Engineer: The site on this bacterial response regulator combines oily helical side chains, an extended backbone with hydrogen-bonding groups, and several positive charges. How does a minibinder satisfy all three?

The target is: MTMEETDQLSKALVIDSNPDDRGLLEEILHEYGYQVKGVEEIHEAAPLIKAEDFSLIISEFEFPTSDKIEILDLTRHLGSKAKVVLIAPHMRVETYIKALARGAFDCIDKSLEKSALREIIGATGKSIPVRKGLRISV

The starting binder is: SKKEEIIRQIISLLEEGAKKHYVPLMLDDGELYVWVFDRPPYVYGGDVIFIESDEDLEEAAEMLSEMSEEVLEELLEELEELFEEIEEEEANQ

Modelled complex:
């Protein structure tokens, strides 16, 4: 991907309440040629998603015992086709698999080293998706 | 036995899939999850079997042996469909 200033650039939205984390994610996405916008909270994202055609949304999340993930519900209701990537510190594999089962494109552990984070985010824009799976009651 | 044969077929699919992919198995709250990734997830561990060696395949077989023949038949069918879909997607790239 080359750096371009046209409407043809892929657009990314970052949703993260921490300004340092949000700034880092924005910096990395700029390095990969995205047109980037950032907000602190999911409710601030709704008007942007309505107004713009984002290809990638990176959102912090908390995965409590709830079986709903707010950003996934929002993008579905708004008809967005963006890949939604969830990001949180110290991501456990169980949380990751459950998030994928609910429609997340991928999950990223934001406590990784900066260089590893760059590599993972760069690959998301180019690549072979995180796969698929199955769930069976036993 | 028939159950043992079904388990052998499932294990064969998991072994084949693990040659090209990362294939975690997870039991959680009465649900069996089987996932297929192109890269290792950058996440912390848990109660998950990743198929990396013959020991992992043996562990998976022990887990499967606790399941009913009916569940194993359903699992085999769904795994066959899952890997077929993945192969088709890879062939179209």
């Amino acid at each position: 991907m080359t750096m371009e200033e046209t409407d043809q650039l892929s657009k990314a939205l970052v949703i993260d309440s921490n300004p340092d984390d949000r700034g880092l994610l924005e910096e990395i996405l700029h390095e990969y040629g995205y047109q980037v916008k950032g907000v602190e909270e999911i409710h601030e994202a709704a008007p942007l998603i309505k107004a713009e055609d984002f290809s990638l949304i990176i959102s912090e999340f908390e995965f409590p015992t709830s079986d709903k993930i707010e950003i996934l519900d929002l993008t579905r209701h708004l008809g967005s086709k963006a890949k939604v990537v969830l990001i949180a510190p110290h991501m456990r594999v169980e949380t990751y698999i459950k998030a994928l089962a609910r429609g997340a494109f991928d999950c990223i552990d934001k406590s990784l080293e900066k260089s590893a984070l760059r590599e993972i985010i760069g690959a998301t824009g180019k690549s072979i998706p995180v796969r698929k799976g199955l769930r069976i009651s036993v | 036995s028939k159950k043992e044969e079904i388990i052998r077929q499932i294990i064969s699919l998991l072994e084949e899939g693990a040659k090209k992919h990362y294939v975690p198995l997870m039991l959680d709250d009465g649900e069996l999850y089987v996932w297929v990734f192109d890269r290792p997830p950058y996440v912390y561990g848990g109660d998950v079997i990743f198929i990396e060696s013959d020991e992992d395949l043996e562990e998976a077989a022990e887990m499967l042996s606790e399941m009913s023949e009916e569940v194993l038949e359903e699992l085999l069918e769904e795994l066959e469909e899952l890997f077929e879909e993945i192969e088709e997607e890879e062939a179209n790239q």

Analyst: Every structure and binding effect here is a computational prediction, with nothing measured. The binder's second strand, around Glu31 to Phe37, pairs with the target's backbone at Lys132, Leu134 and Ile136, and its third helix covers those side chains. Its first strand and a long loop meet the target helix bearing Val93, Tyr96 and Ile97. Each trial is compared with the parent sequence, the best design so far.

Engineer: What does M26F do in the binder's first strand?

Analyst: Predicted affinity rises. Met26 rests on target Glu94 and Ile97; phenylalanine keeps both and also reaches Lys98. The broad ring probably covers more of the helix, including the nonpolar stems of its charged residues. M26F enters the parent sequence.

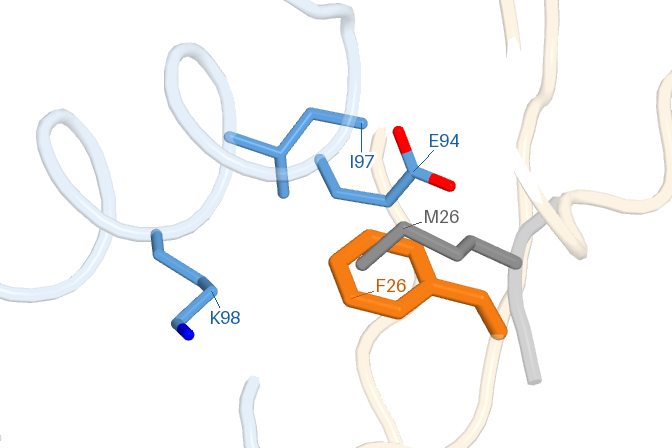
M26F beside target Glu94, Ile97 and Lys98, with the old side chain gray, the new one orange and target residues blue. Here and below, any dashes link polar atoms that lie close in one sampled model; only those that persist from model to model count as bonds in the text.

Engineer: And E31K+V34T+L75K+E90R?

Analyst: Predicted affinity falls sharply, and the set is dropped. In the parent, Glu31 lies against target Arg135, Val34 and Leu75 touch target Leu134, and Glu90 only grazes target Val130. The variant has no reliable modelled arrangement, so its contacts are unknown. Plausibly, Lys31 repels the arginine while Thr34 and Lys75 bring polarity to an oily patch.

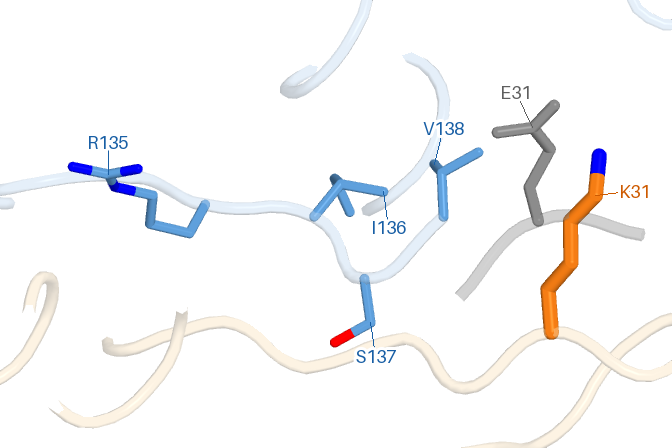
E31K with target Arg135, Ile136, Ser137 and Val138.

Engineer: How does P24I+M67L+L75V fare?

Analyst: It is predicted to bind more tightly, and all three replacements are kept. Ile24 adds target Val93 to the Ile97 contact that proline makes. Leu67 sits on target Val138 as methionine does, while the shorter Val75 holds target Ile136 but gives up Leu134. Binder Glu31 also loses its hydrogen bonds to target Ser137. Better nonpolar fit may outweigh these losses, but no replacement is isolated.

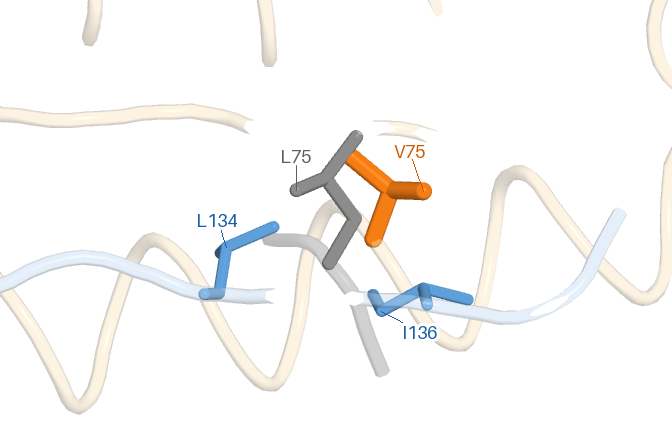
L75V with target Leu134 and Ile136.

Engineer: What about E74Q in the third helix?

Analyst: Predicted affinity is essentially unchanged, so the parent stays. Glutamate and glutamine both lean on target Ile136, suggesting that this contact uses their shared carbon stem and has little need of the charge.

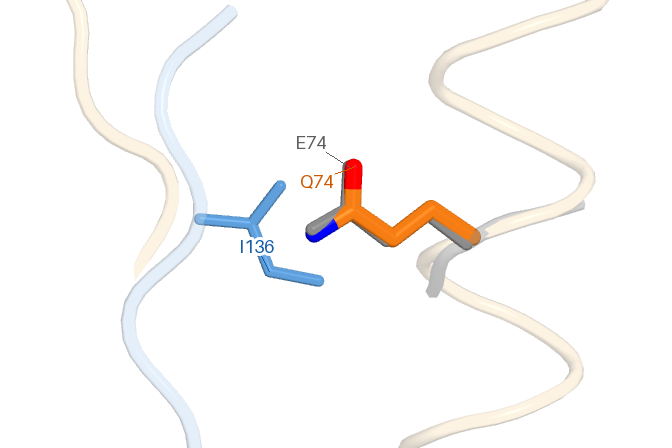
E74Q next to target Ile136.

Engineer: What comes of P41R+D47N+I86S?

Analyst: Predicted affinity is much lower, and the set is discarded. Arg41 keeps proline's contact with target Tyr96 and adds a hydrogen bond, Asn47 preserves the backbone hydrogen bond to target Glu94, and Ser86 brushes the target where isoleucine has no stable contact. Elsewhere, binder Ile24 leaves target Ile97 and binder Tyr33 leaves target Ala101. Losing proline's rigidity or isoleucine's bulk may unsettle the binder.

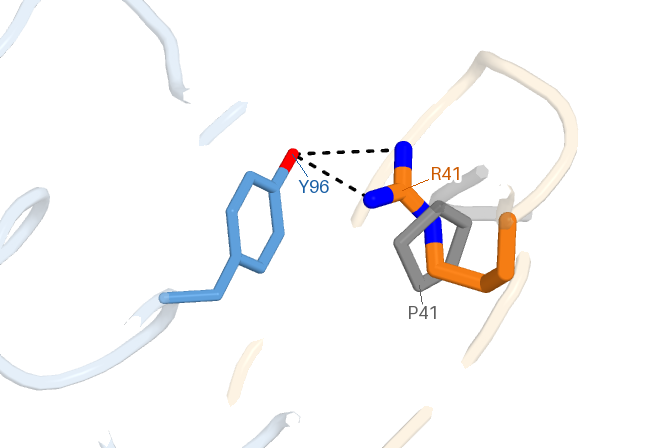
P41R alongside target Tyr96.

Engineer: And E90G, near the binder's C-terminus?

Analyst: Predicted affinity holds level. Neither residue touches the target consistently, so there seems little to lose. Glu90 remains.

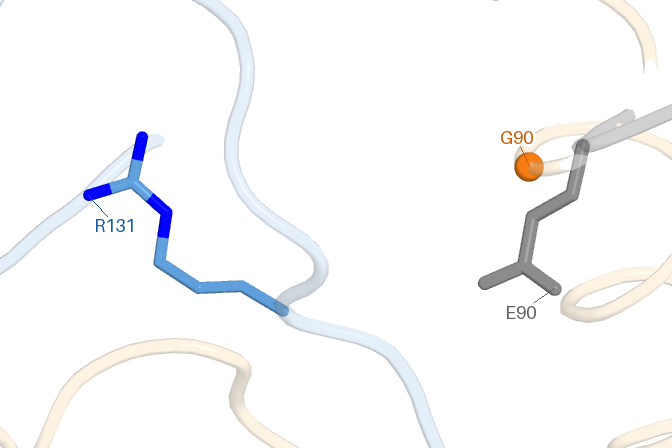
E90G near target Arg131.

Engineer: What happens with E31W+V36Q+E74W?

Analyst: The combination is expected to hurt and is not kept. Trp31 spreads across target Arg135, Ile136 and Ser137 but forfeits Glu31's salt bridge to Arg135. Gln36 retains the backbone bond to target Lys132, and Trp74 still meets target Ile136. Binder contacts from Leu27 to target Val138 and from Asp28 to target Lys98 recede. The added bulk apparently fails to repay these losses.

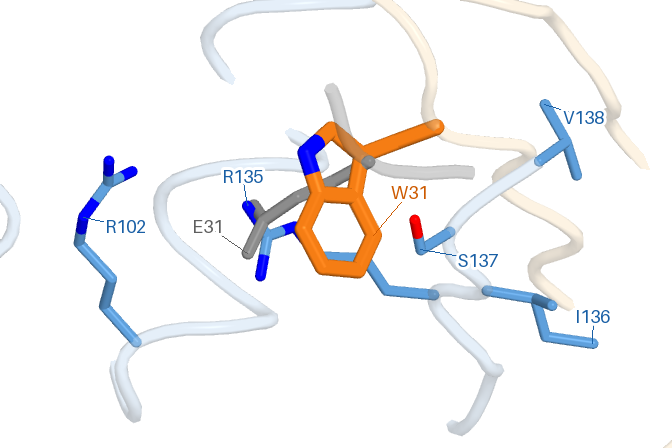
E31W among target Arg102, Arg135, Ile136, Ser137 and Val138.

Engineer: How about E31R+L32Q+V34I, all in the second strand?

Analyst: This variant is predicted to bind far more weakly, so the parent stands. Arg31 puts a positive charge beside target Arg135, where there was a salt bridge. Gln32 and Ile34 keep their backbone pairing and both gain contact with target Ile136, but binder Ile24 comes off target Val93 and Ile97. Repulsion is a reasonable suspect, though crowding along the strand could contribute.

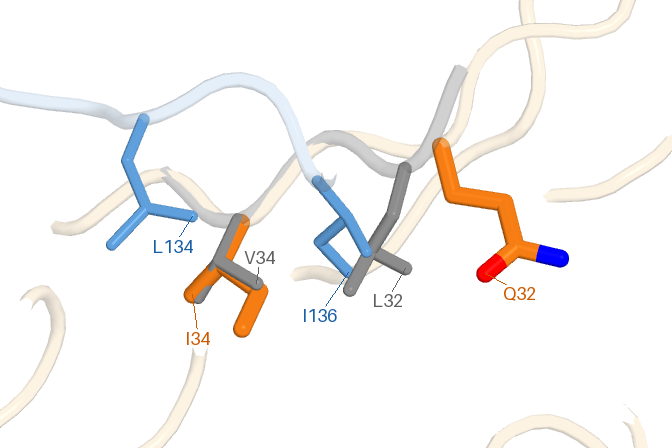
V34I and L32Q with target Leu134 and Ile136, the old binder superimposed on the new pose.

Engineer: What does D38N do, just past that strand?

Analyst: Predicted affinity stays about the same, and Asp38 is retained. Aspartate merely skims target Pro129, whereas asparagine settles against Pro129 and Val130 and hydrogen-bonds to the Val130 backbone. Such bonds may only replace ones made with water.

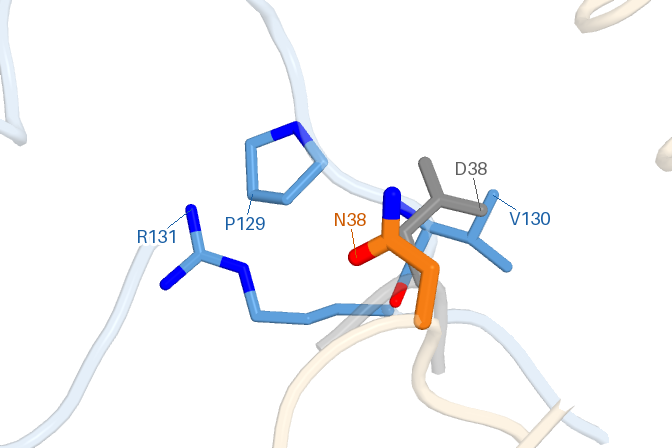
D38N with target Pro129, Val130 and Arg131.

Engineer: And H21R+E31D+P41L?

Analyst: Predicted affinity drops steeply, and none is adopted. Position 21 stays clear of the target with either residue. Asp31 keeps the salt bridge to target Arg135 and adds a hydrogen bond to Ser137, while Leu41 touches target Tyr96 as proline does. Binder Ile24 loses target Val93, but the contacts explain little of so large a fall.

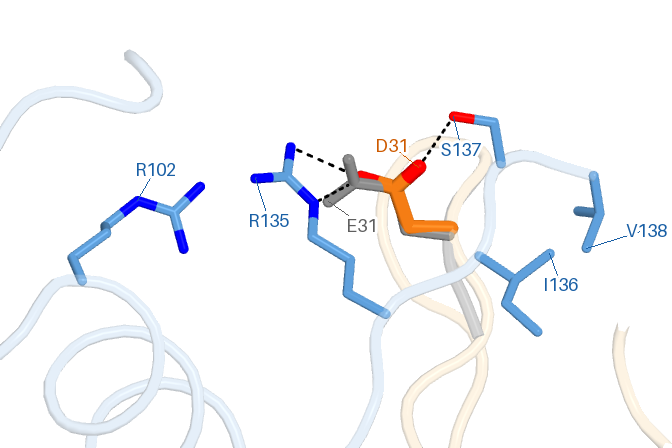
E31D with target Arg102, Arg135, Ile136, Ser137 and Val138.

Engineer: What of I24P+V43I+V75L, which restores two starting residues?

Analyst: Predicted affinity hardly moves, leaving the parent in place. Pro24 gives up target Val93, Leu75 regains target Leu134, and Ile43 adds target Arg92 to valine's contacts with Met91, Val93 and Tyr96. The effects may cancel or each be small, so Ile24 and Val75 do not look indispensable.

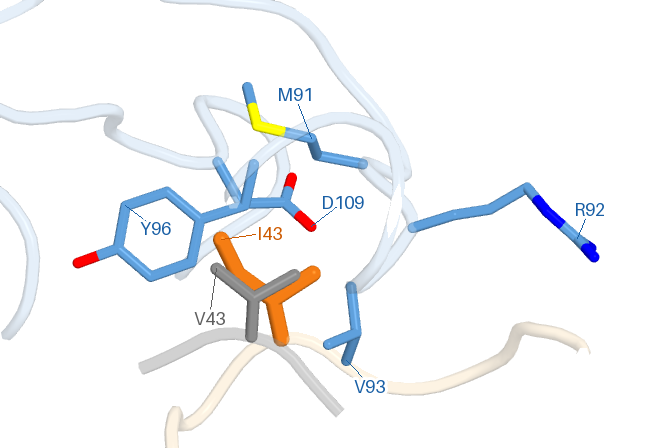
V43I with target Met91, Arg92, Val93, Tyr96 and Asp109.

Engineer: How does E31D+D38P+L67Y+E89K compare?

Analyst: It is expected to hurt badly and is set aside. Asp31 again pairs with target Arg135, Pro38 meets target Pro129 and Arg131, and Tyr67 takes over leucine's contact with target Val138. Lys89 shifts to target Val130, losing the glutamate's salt bridge to Lys132, and binder Trp35 loses target Leu134. Reversing a charge near that lysine may be costly, though the other replacements could share the blame.

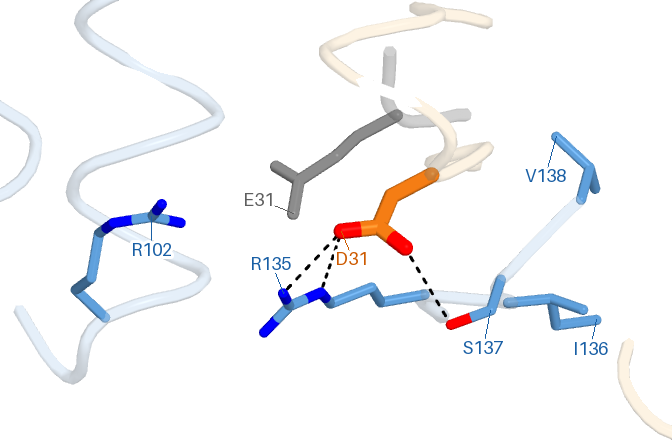
E31D near target Arg102, Arg135, Ile136, Ser137 and Val138.

Engineer: And G46Y, in the long loop?

Analyst: Predicted affinity is lower, so glycine stays. Gly46 lightly touches target Arg92 and Glu94, while tyrosine finds no lasting contact. Binder Ile24 loses target Val93 and Ile97, and binder Phe26 loses target Glu94. The loop probably needs glycine's small size or backbone freedom to seat this side of the interface.

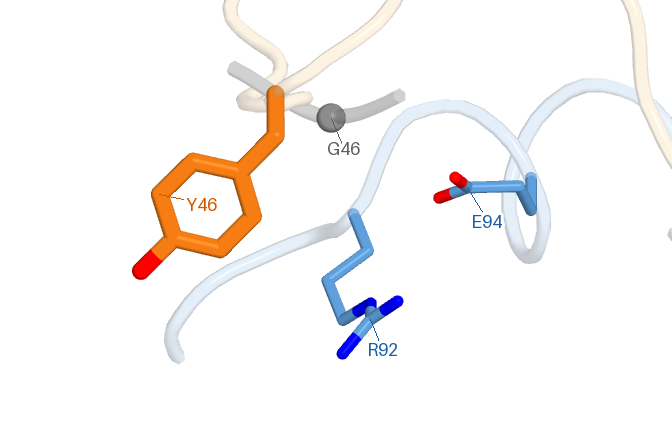
G46Y near target Arg92 and Glu94.

Engineer: What is the result of D28A+V43F+E85I+I86V?

Analyst: Predicted affinity falls a long way, and the set is not carried forward. Ala28 and Ile85 give up salt bridges to target Lys98 and Lys132, respectively. Phe43 adds target Arg92 and Val86 reaches target Val130 and Lys132, but binder Ile24 again leaves the target helix. Lost charge pairing and an oversized ring are both possible causes.

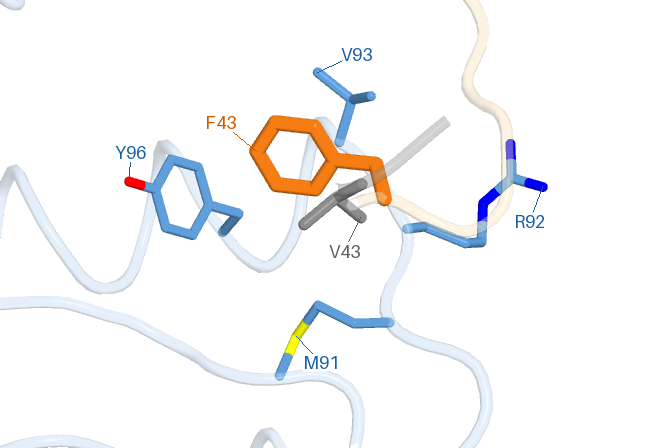
V43F with target Met91, Arg92, Val93 and Tyr96.

Engineer: And E85N by itself?

Analyst: Predicted affinity is about equal, and the parent is unchanged. Asparagine loses the salt bridge and only grazes target Lys132. That bridge appears dispensable alone, perhaps because binder Glu89 pairs with the same lysine.

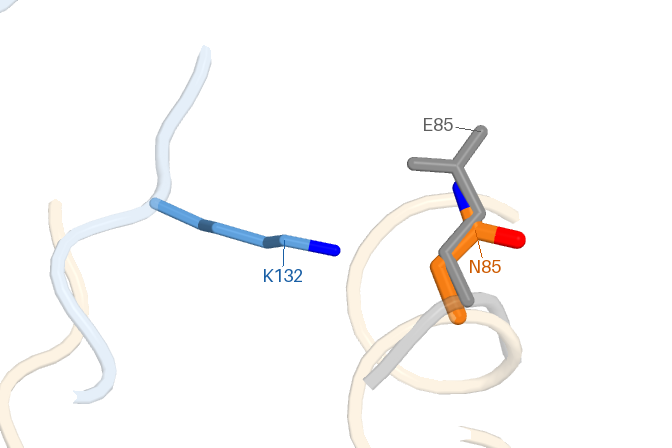
E85N beside target Lys132.

Engineer: What does D28E+D38S+R39E+F83L do?

Analyst: Predicted affinity is higher, and all four replacements join the parent. Glu28 keeps the salt bridge to target Lys98 and now touches Glu94 despite their like charges, while binder Asp29 also pairs with Lys98. Ser38 hydrogen-bonds to the backbone of target Val130. Glu39 brushes target Pro129, where arginine has no stable contact, and position 83 stays off the target. Since D38N makes similar bonds without a predicted gain, a better charge match to this basic surface may matter more.

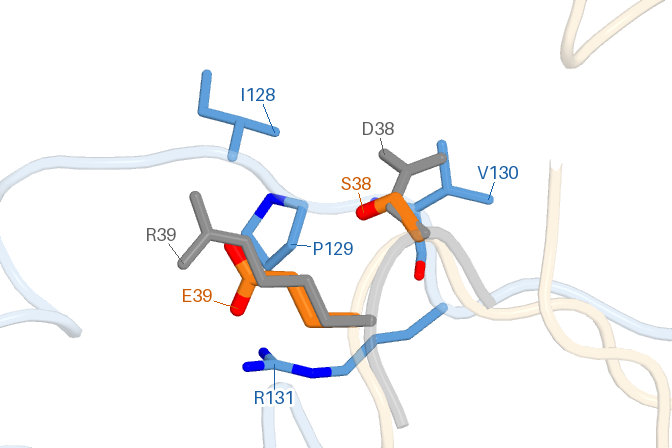
D38S and R39E with target Ile128, Pro129, Val130 and Arg131.

Engineer: And F26A+E31D+W35M+E74Q?

Analyst: The design is predicted to bind much more weakly and is dropped. Ala26 keeps only a faint touch on target Ile97. Trp35 spans target Ile97, Leu100, Ala101 and Lys132 through Leu134, whereas methionine reaches just Ile97 and Gly133. Asp31 retains its salt bridge and Gln74 its contact with target Ile136. Lost aromatic coverage is the likeliest cause, although every set containing E31D also lowers predicted affinity.

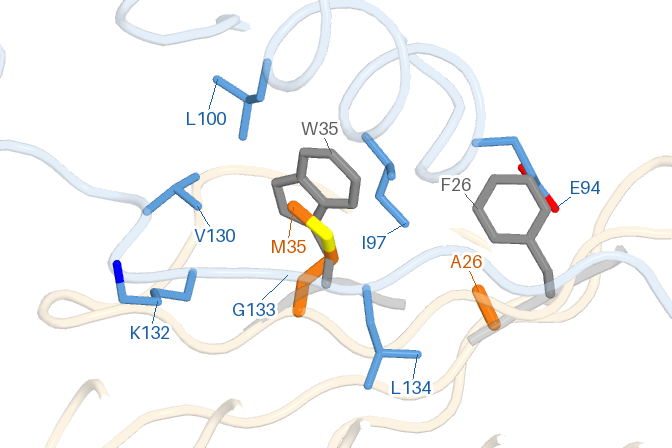
W35M and F26A with target Glu94, Ile97, Leu100, Val130, Lys132, Gly133 and Leu134.

Engineer: Which design comes out best overall?

Analyst: The one carrying P24I+M26F+D28E+D38S+R39E+M67L+L75V+F83L, whose predicted affinity is far higher than the starting binder's, with a confidently modelled interface.

Its sequence is: SKKEEIIRQIISLLEEGAKKHYVILFLEDGELYVWVFSEPPYVYGGDVIFIESDEDLEEAAEMLSELSEEVLEEVLEELEELLEEIEEEEANQ

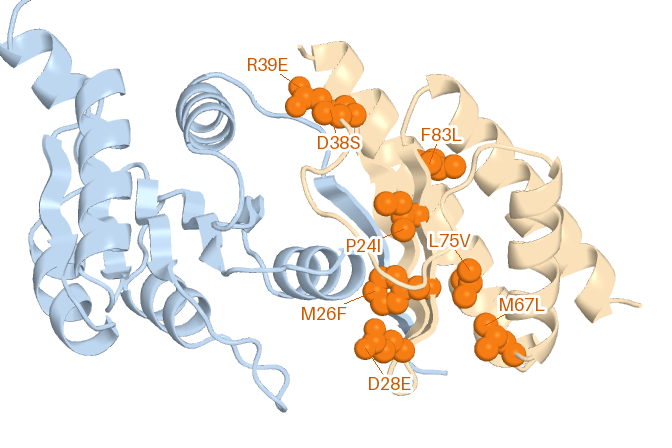
The final complex, with the target pale blue, the binder pale orange and side chains that differ from the start as orange spheres.

Engineer: So what does this target want from a binder?

Analyst: The predictions favor a strand whose backbone at binder positions 32, 34 and 36 pairs with target Ile136, Leu134 and Lys132. They favor aromatic cover around target Ile97 and Leu100, supplied by binder Phe26, Tyr33, Trp35 and Phe37; of the gains, only Phe26's is isolated. Aliphatic side chains suit binder positions 24 and 43 by target Val93, and 34, 67 and 75 along target Leu134, Ile136 and Val138. Acids at binder positions 28, 31 and 89 complement target Lys98, Arg135 and Lys132, while the charges at 74, 85 and 90 each appear optional.

The predictions argue against tyrosine in place of binder Gly46. More tentatively, because these changes come in groups, they disfavor positive charges facing the target's basic residues, shrinking binder Phe26 or Trp35, and replacing binder Glu31 or Pro41. Extra contacts alone do not reliably raise predicted affinity, especially when the binder loses its seat on the target's Val93 and Ile97.